The starting design was a 112-residue nanobody (VHH) that sat against a mostly helical patch of its target, a DUF3486 family protein.

Target sequence: MVTLIQRRWKIAKLFIGGQMARPSNIDKLPEDVRAELHSELSRTNFTGYEWLSLWLADKGYSVSKSAIQRYAVANKNEILGLQQESRFHQAQLRLNALGVAATISPGKDLGSLKNDADALLKWALFGY

Starting design: EVQLVESGGGLVQAGGSLRLSCVASGIDISTNPLAWYRQPPGNERDWVATIYRGNTMYADSVKGRFTVSRDNAKNTLYLQMNSLEPEDTATYYCWDYNYQIWGQGTLVTVSS

Modelled complex:
Amino acid sequence: MVTLIQRRWKIAKLFIGGQMARPSNIDKLPEDVRAELHSELSRTNFTGYEWLSLWLADKGYSVSKSAIQRYAVANKNEILGLQQESRFHQAQLRLNALGVAATISPGKDLGSLKNDADALLKWALFGY
Amino acid sequence: EVQLVESGGGLVQAGGSLRLSCVASGIDISTNPLAWYRQPPGNERDWVATIYRGNTMYADSVKGRFTVSRDNAKNTLYLQMNSLEPEDTATYYCWDYNYQIWGQGTLVTVSS
Repeated sequence: MVTLIQRRWKIAKLFIGGQMARPSNIDKLPEDVRAELHSELSRTNFTGYEWLSLWLADKGYSVSKSAIQRYAVANKNEILGLQQESRFHQAQLRLNALGVAATISPGKDLGSLKNDADALLKWALFGY
Repeated sequence: EVQLVESGGGLVQAGGSLRLSCVASGIDISTNPLAWYRQPPGNERDWVATIYRGNTMYADSVKGRFTVSRDNAKNTLYLQMNSLEPEDTATYYCWDYNYQIWGQGTLVTVSS
């Protein structure tokens, strides 16, 4: 009987000492990885959970596509708010990348230059 | 100009095999996350498989029968389909998650 009481006391201590919600695998991600996940969810309008799960697996994090979907739904306002706060930064980065693309290929049309700028920006931000 | 072009579809008997190809032009897909989707007649597009680098994921309905792969030298995505069933009848599309573009599709018909 004493052992059962001690076990319940240990469980109660864990509840009292920590938040009662079980941490998600996404809450354990480094801040820069989680910020990139938010950016991709915003960019794709909350799609691509399959590839995001594989992307995290390539970085060494085991997160299912359903866990990403649940996280995205639960944090949609934060993700959209972070996207909105960063929109001026992203606009400036895109314009800078577009300027570089136009310098490299001055004869290209705007649609093609935007694709080039996107590739330059992805490389600059993510290394690929 | 950026394009994905699927090919390799056709009529096949149940239990047969087909290999689909998706050739990319105007983009380098070697590091991109890529997928196969399918649209059965009169239905929505359903996810089939995703590949990103050395990692793959499959829909439960095709796991063990279908294999997605990529040839970076040919800038081409493949779908090997084995043990085909009539419910696999659909138009198959490739998808690039980074550029968010579809191909035009290739029709697979599994008879009997």

All structures and binding outcomes described here were computed by a model, and none was measured. Residues are numbered sequentially along each chain, so the nanobody's positions do not follow an antibody numbering scheme.

The binder's CDR2 lay along a target helix. Its Thr50 rested against target Glu50, Trp51 and Leu54, and its Tyr52 against Trp51, Leu54, Trp55 and Asp58. In the same loop, Arg53 formed a salt bridge with target Asp58, Asn55 touched Leu54, and Met57 met Glu50, Leu54 and Lys65. Pro33 of CDR1 leaned on target Trp51, and framework Trp47 on target Glu50. From CDR3, Tyr97 contacted target Gly48 and Trp51 and hydrogen-bonded to Glu50. Both Tyr97 and its neighbour Asn98 made backbone hydrogen bonds with target Arg43, and binder Gln100 touched target Thr44. This design was the first baseline. Every substitution below was made in the binder, and each variant was compared with the baseline from which it came.

Pro33Val, in CDR1, gave a much lower predicted affinity. The proline ring had rested against target Trp51, and with valine the model could not place the binder with confidence. Valine is also small and nonpolar, so hydrophobicity alone was apparently not enough. The ring's shape, or its restraint on the backbone, may have mattered.

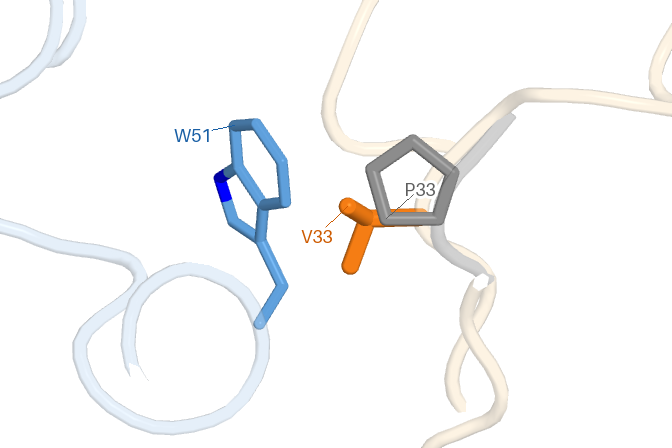
Pro33Val is laid onto the baseline pose beside target Trp51, with the old side chain in gray, the new one in orange and target residues in blue. Here and below, any dashes link polar atoms that lie close in one sampled model; the text counts only contacts that most of the models share.

With Arg53Pro, in CDR2, the nanobody was far less likely to bind, by the model. Arginine had paired with target Asp58, and no reliable pose emerged for the variant. Proline removes the positive charge and the backbone NH while restricting the chain, so it may have distorted the loop in addition to giving up the salt bridge.

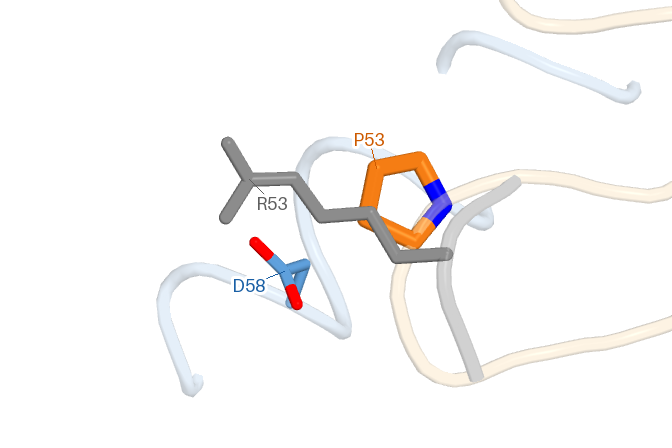
Arg53Pro is overlaid on the baseline pose next to target Asp58.

The CDR3 substitution Tyr99Trp left predicted affinity essentially unchanged and was not kept. Neither tyrosine nor tryptophan made a lasting contact with the target, so the larger ring probably had little to add or disturb.

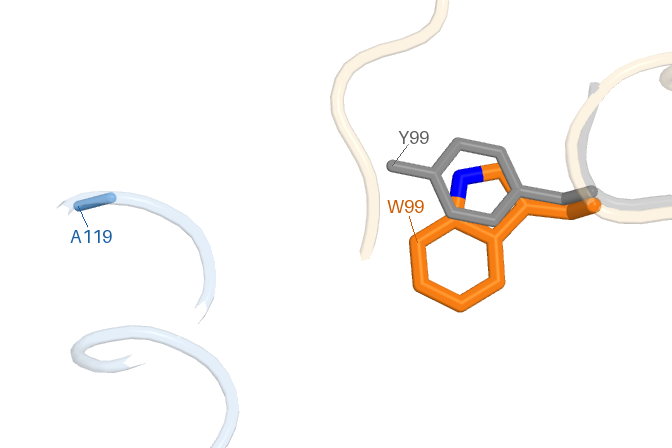
Tyr99Trp is shown with target Ala119.

Predicted affinity fell sharply with Tyr52Thr in CDR2. The tyrosine had spanned target Trp51, Leu54, Trp55 and Asp58, which lie on neighbouring turns of one helix face. The variant had no dependable pose to inspect, but a short, branched threonine would be unlikely to cover this largely nonpolar surface as an aromatic ring did.

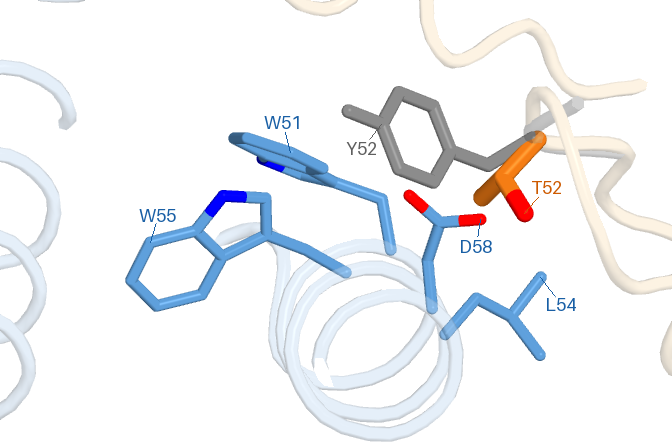
Tyr52Thr is placed on the baseline pose among target Trp51, Leu54, Trp55 and Asp58.

Arg53Leu lowered predicted affinity. Leucine still touched target Asp58 but could not form arginine's salt bridge, and the adjacent binder Tyr52 lost its own contact with that aspartate. A nonpolar side chain is a poor partner for a carboxylate, which likely explains the loss. The penalty was smaller than with proline, consistent with proline having disturbed the backbone as well.

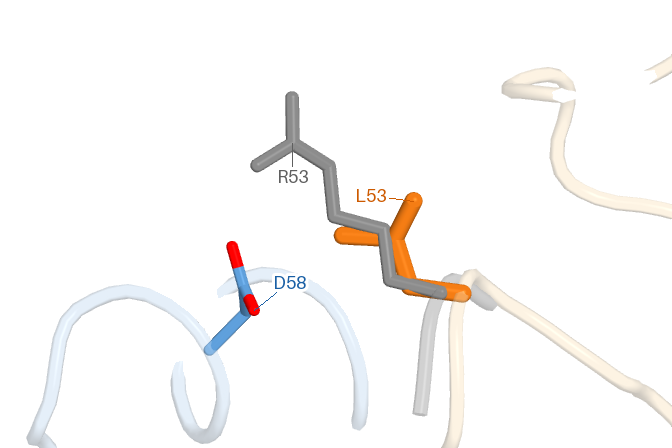
Arg53Leu is shown beside target Asp58.

The Arg53Lys variant was about as likely to bind as the baseline, by the model. Lysine preserved the salt bridge with target Asp58 and also lay against that residue. Taken with the leucine and proline results, this suggested that the position needed a positive charge on a long side chain, which either basic residue could supply. Arginine stayed in the baseline.

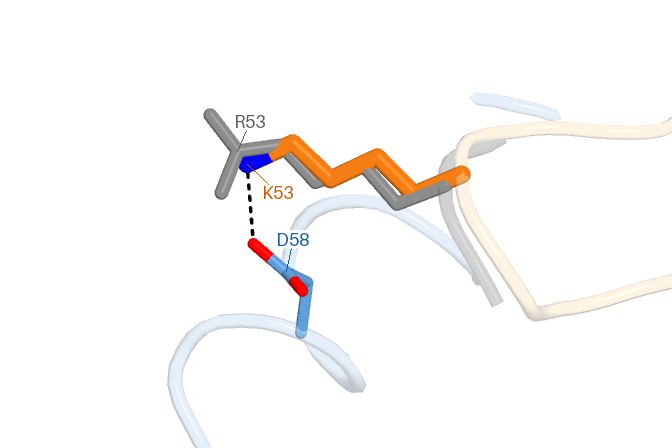
Arg53Lys is shown beside target Asp58.

For Pro33Phe, predicted affinity was far lower. Where proline had fitted against target Trp51, phenylalanine left the model without a convincing complex. Aromatic rings can stack well on tryptophan, but they need room and the proper angle, and this site may have offered neither. Because the much smaller valine also fared badly, the loss of proline itself was probably part of the cost.

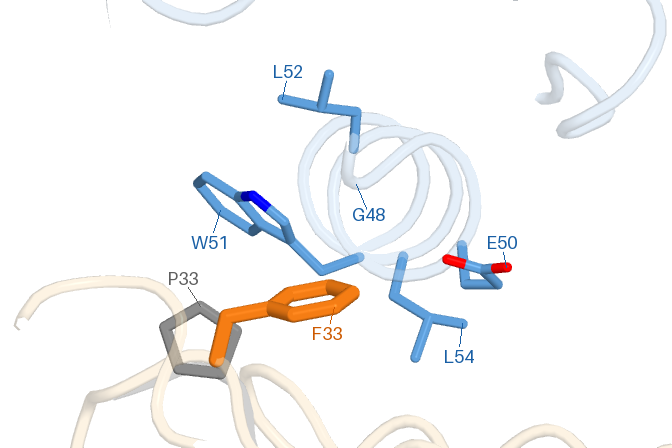
Pro33Phe is laid onto the baseline pose with target Gly48, Glu50, Trp51, Leu52 and Leu54.

Tyr52Asp made binding much less likely in the model, and the binder's position became uncertain. The substitution removed the ring that had covered target Trp51, Leu54 and Trp55. In the baseline pose it would also have put a negative charge against those nonpolar side chains and near target Asp58, plausibly adding desolvation and repulsion to the lost packing.

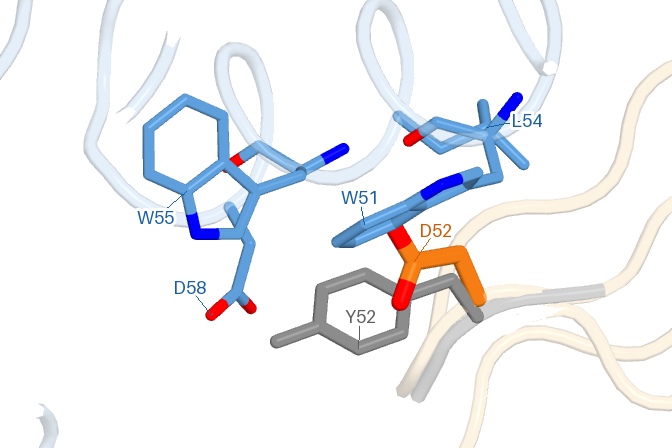
Tyr52Asp is overlaid on the baseline pose with target Trp51, Leu54, Trp55 and Asp58.

Asn55Ser/Tyr97Arg changed CDR2 and CDR3 together, and its predicted affinity was much lower. Binder Asn55 had touched target Leu54, while Tyr97 had lain against target Gly48 and Trp51, hydrogen-bonded to Glu50 and made a backbone hydrogen bond with Arg43. The variant yielded no trustworthy pose. A flexible, charged arginine may have been a poor replacement for the ring beside Trp51, even with acidic residues nearby. Neither substitution was tried alone, however, so the loss could not be assigned to either.

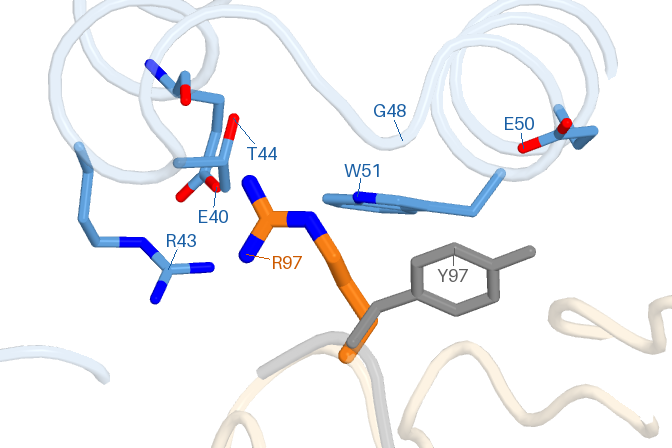
Tyr97Arg is placed on the baseline pose among target Glu40, Arg43, Thr44, Gly48, Glu50 and Trp51.

Thr50Met, in CDR2, was less likely to bind, by the model. Threonine had been tucked against target Glu50, Trp51 and Leu54, and the methionine variant could not be positioned reliably. The longer side chain may have crowded a closely fitted part of the interface, although the loss of threonine's hydroxyl or branched shape could also have contributed.

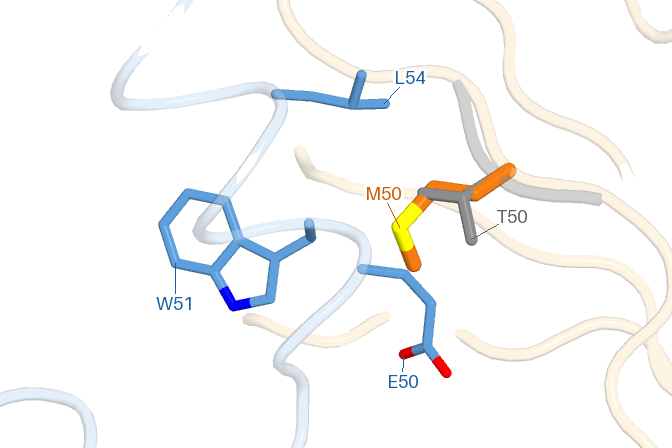
Thr50Met is laid onto the baseline pose beside target Glu50, Trp51 and Leu54.

Asn55His, in CDR2, raised predicted affinity and became the new baseline. Asparagine had touched only target Leu54. Histidine kept that contact, extended to Ala57 and Asp58, and formed a hydrogen bond with Asp58. Its ring offers both a flat packing surface and a nitrogen that can donate a hydrogen bond, which probably suited a spot where the nonpolar helix face met an acidic residue.

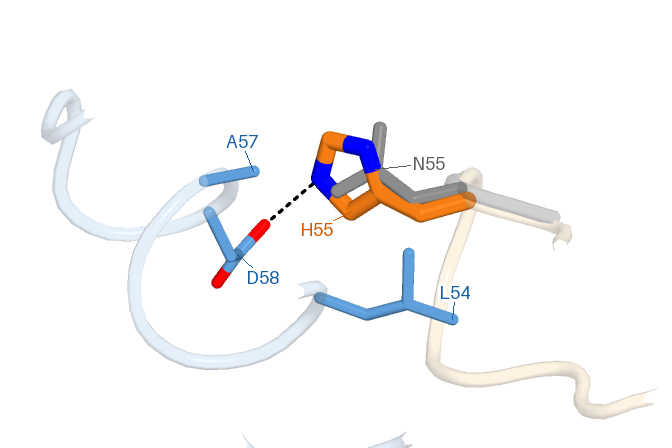
Asn55His is shown with target Leu54, Ala57 and Asp58.

Pro33His, made on the baseline that now carried His55, had a far lower predicted affinity. Proline's contact with target Trp51 gave way to a complex the model could not settle. An aliphatic, an aromatic and a polar replacement had each been very costly here, which pointed to something particular to proline, such as its compact ring or its influence on the shape of CDR1.

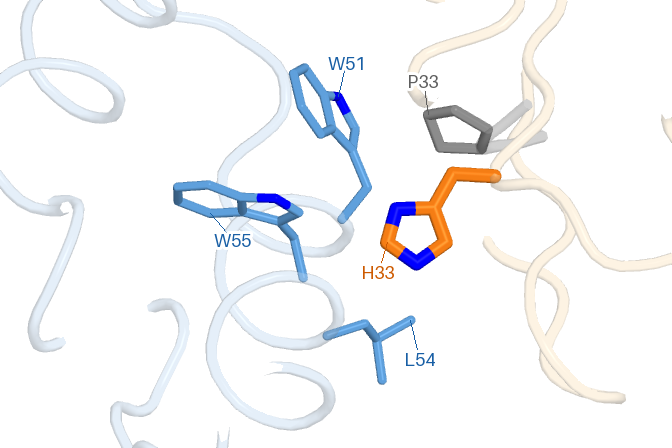
Pro33His is shown with target Trp51, Leu54 and Trp55.

With Asn98Lys, in CDR3, the model rated binding as more likely, and the substitution joined His55 in the baseline. Lysine made the same backbone hydrogen bond with target Arg43 that asparagine had, so this variant's contacts did not explain the gain. An added positive charge may have suited a site that includes acidic residues such as target Glu40 and Glu50.

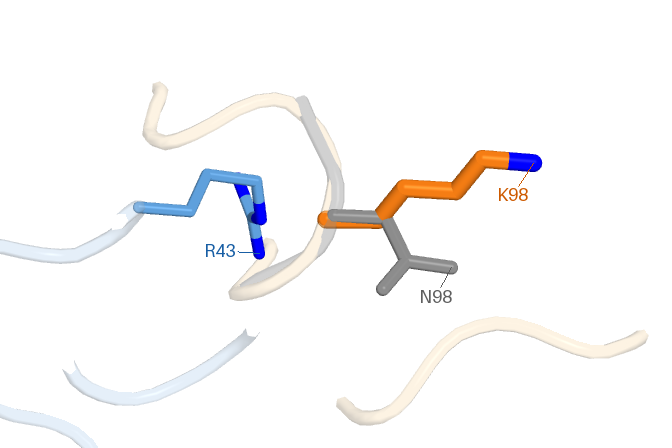
Asn98Lys is shown beside target Arg43.

Thr31Ile/Tyr99Asn, in CDR1 and CDR3, gave a higher predicted affinity, and both substitutions were carried forward. Neither position held a consistent contact with the target before or after, and binder Gln100 lost a hydrogen bond to target Arg43 that it had made in the preceding baseline. These contacts did not account for the improvement. An indirect effect on loop shape was possible, but the share of each substitution remained unknown.

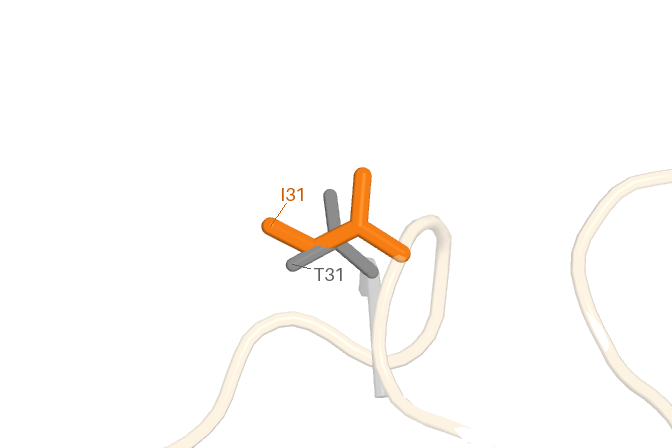
Thr31Ile is shown with no target residue near enough to be drawn.

Against that baseline, Tyr52Trp was lower in predicted affinity. Tryptophan reached the same target residues as tyrosine, namely Trp51, Leu54, Trp55 and Asp58, but the contacts around it changed. Binder Thr50 lost touch with target Leu54 and binder His55 with target Ala57, while framework Trp47 gained a contact with target Lys65. The larger ring seemed to preserve local packing at the expense of its neighbours' fit.

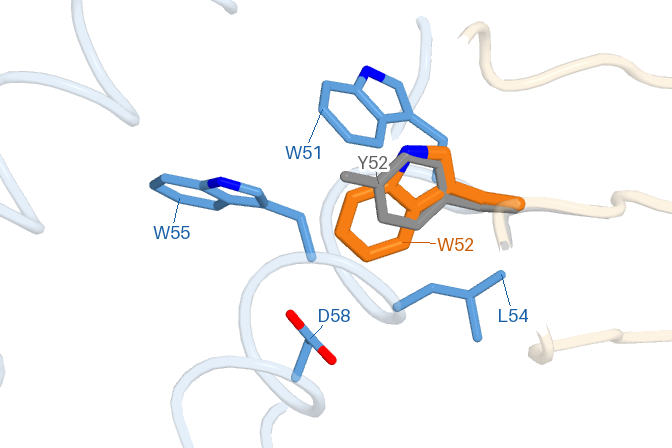
Tyr52Trp is shown with target Trp51, Leu54, Trp55 and Asp58, with the baseline binder laid onto the variant's pose.

Tyr52Gly left the nanobody far less likely to bind, by the model. Glycine has no side chain to cover target Trp51, Leu54, Trp55 and Asp58, and no well-defined pose was found. Like threonine and aspartate, it cost more than tryptophan had, suggesting that this position needed an aromatic ring and that tyrosine's size fitted better.

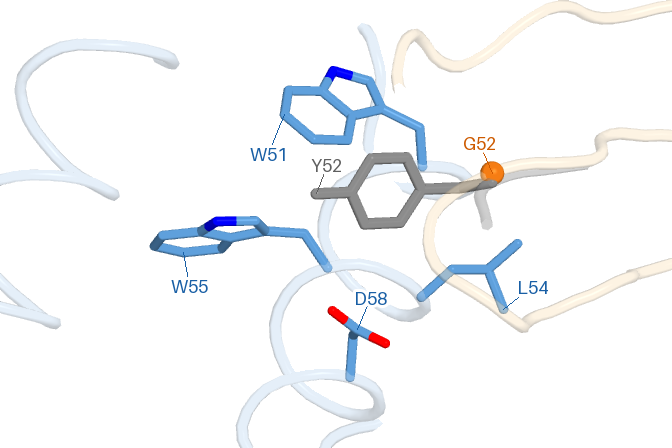
Tyr52Gly is overlaid on the baseline pose with target Trp51, Leu54, Trp55 and Asp58.

The best design overall was Thr31Ile/Asn55His/Asn98Lys/Tyr99Asn. Its predicted affinity was much higher than that of the starting design, and its interface was modelled with moderate confidence.

Final design: EVQLVESGGGLVQAGGSLRLSCVASGIDISINPLAWYRQPPGNERDWVATIYRGHTMYADSVKGRFTVSRDNAKNTLYLQMNSLEPEDTATYYCWDYKNQIWGQGTLVTVSS

Most of the original contacts persisted, with His55 extending the reach of CDR2 along the helix. Binder Tyr97 no longer made its backbone hydrogen bond with target Arg43, though Lys98 retained its own. In this complex Lys98 also formed a salt bridge with target Glu40 and lay against Trp51, while sitting close to the like charge of Arg43. Those side-chain contacts had not appeared when lysine was first introduced, so they offered only a tentative reason for its benefit.

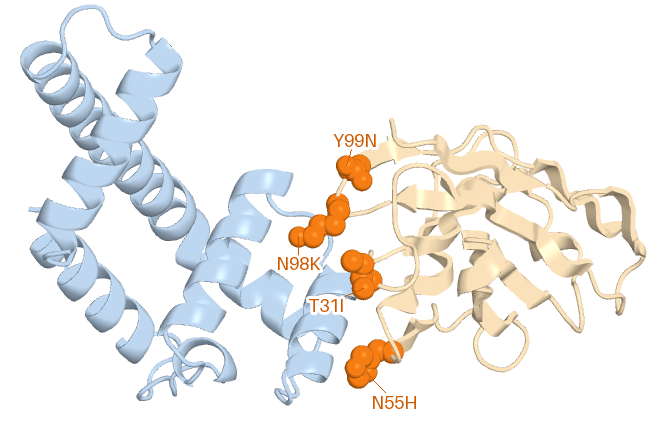
The whole final complex is shown with the target in pale blue, the binder in pale orange and the side chains that differ from the starting design as orange spheres.

The predictions favored a binder that covered the target's nonpolar Trp51, Leu54 and Trp55 with closely fitting side chains and supplied polar partners for the acidic residues around them. At the centre, this meant proline at binder position 33, tyrosine at 52 and a compact threonine at 50. Target Asp58 was best served by a positive charge at 53, either arginine or lysine, together with a hydrogen-bonding histidine at 55. In CDR3, lysine was preferred to asparagine at 98, and Tyr97 bridged target Glu50 and Trp51, although its importance was never tested alone. Binder Trp47, Met57 and Gln100 contributed contacts but were not varied, while Ile31 and Asn99 were favored as a pair without any steady contact. The predictions argued against replacing Pro33, shrinking or enlarging Tyr52, removing the charge at 53, lengthening Thr50 to methionine, or combining serine at 55 with arginine at 97.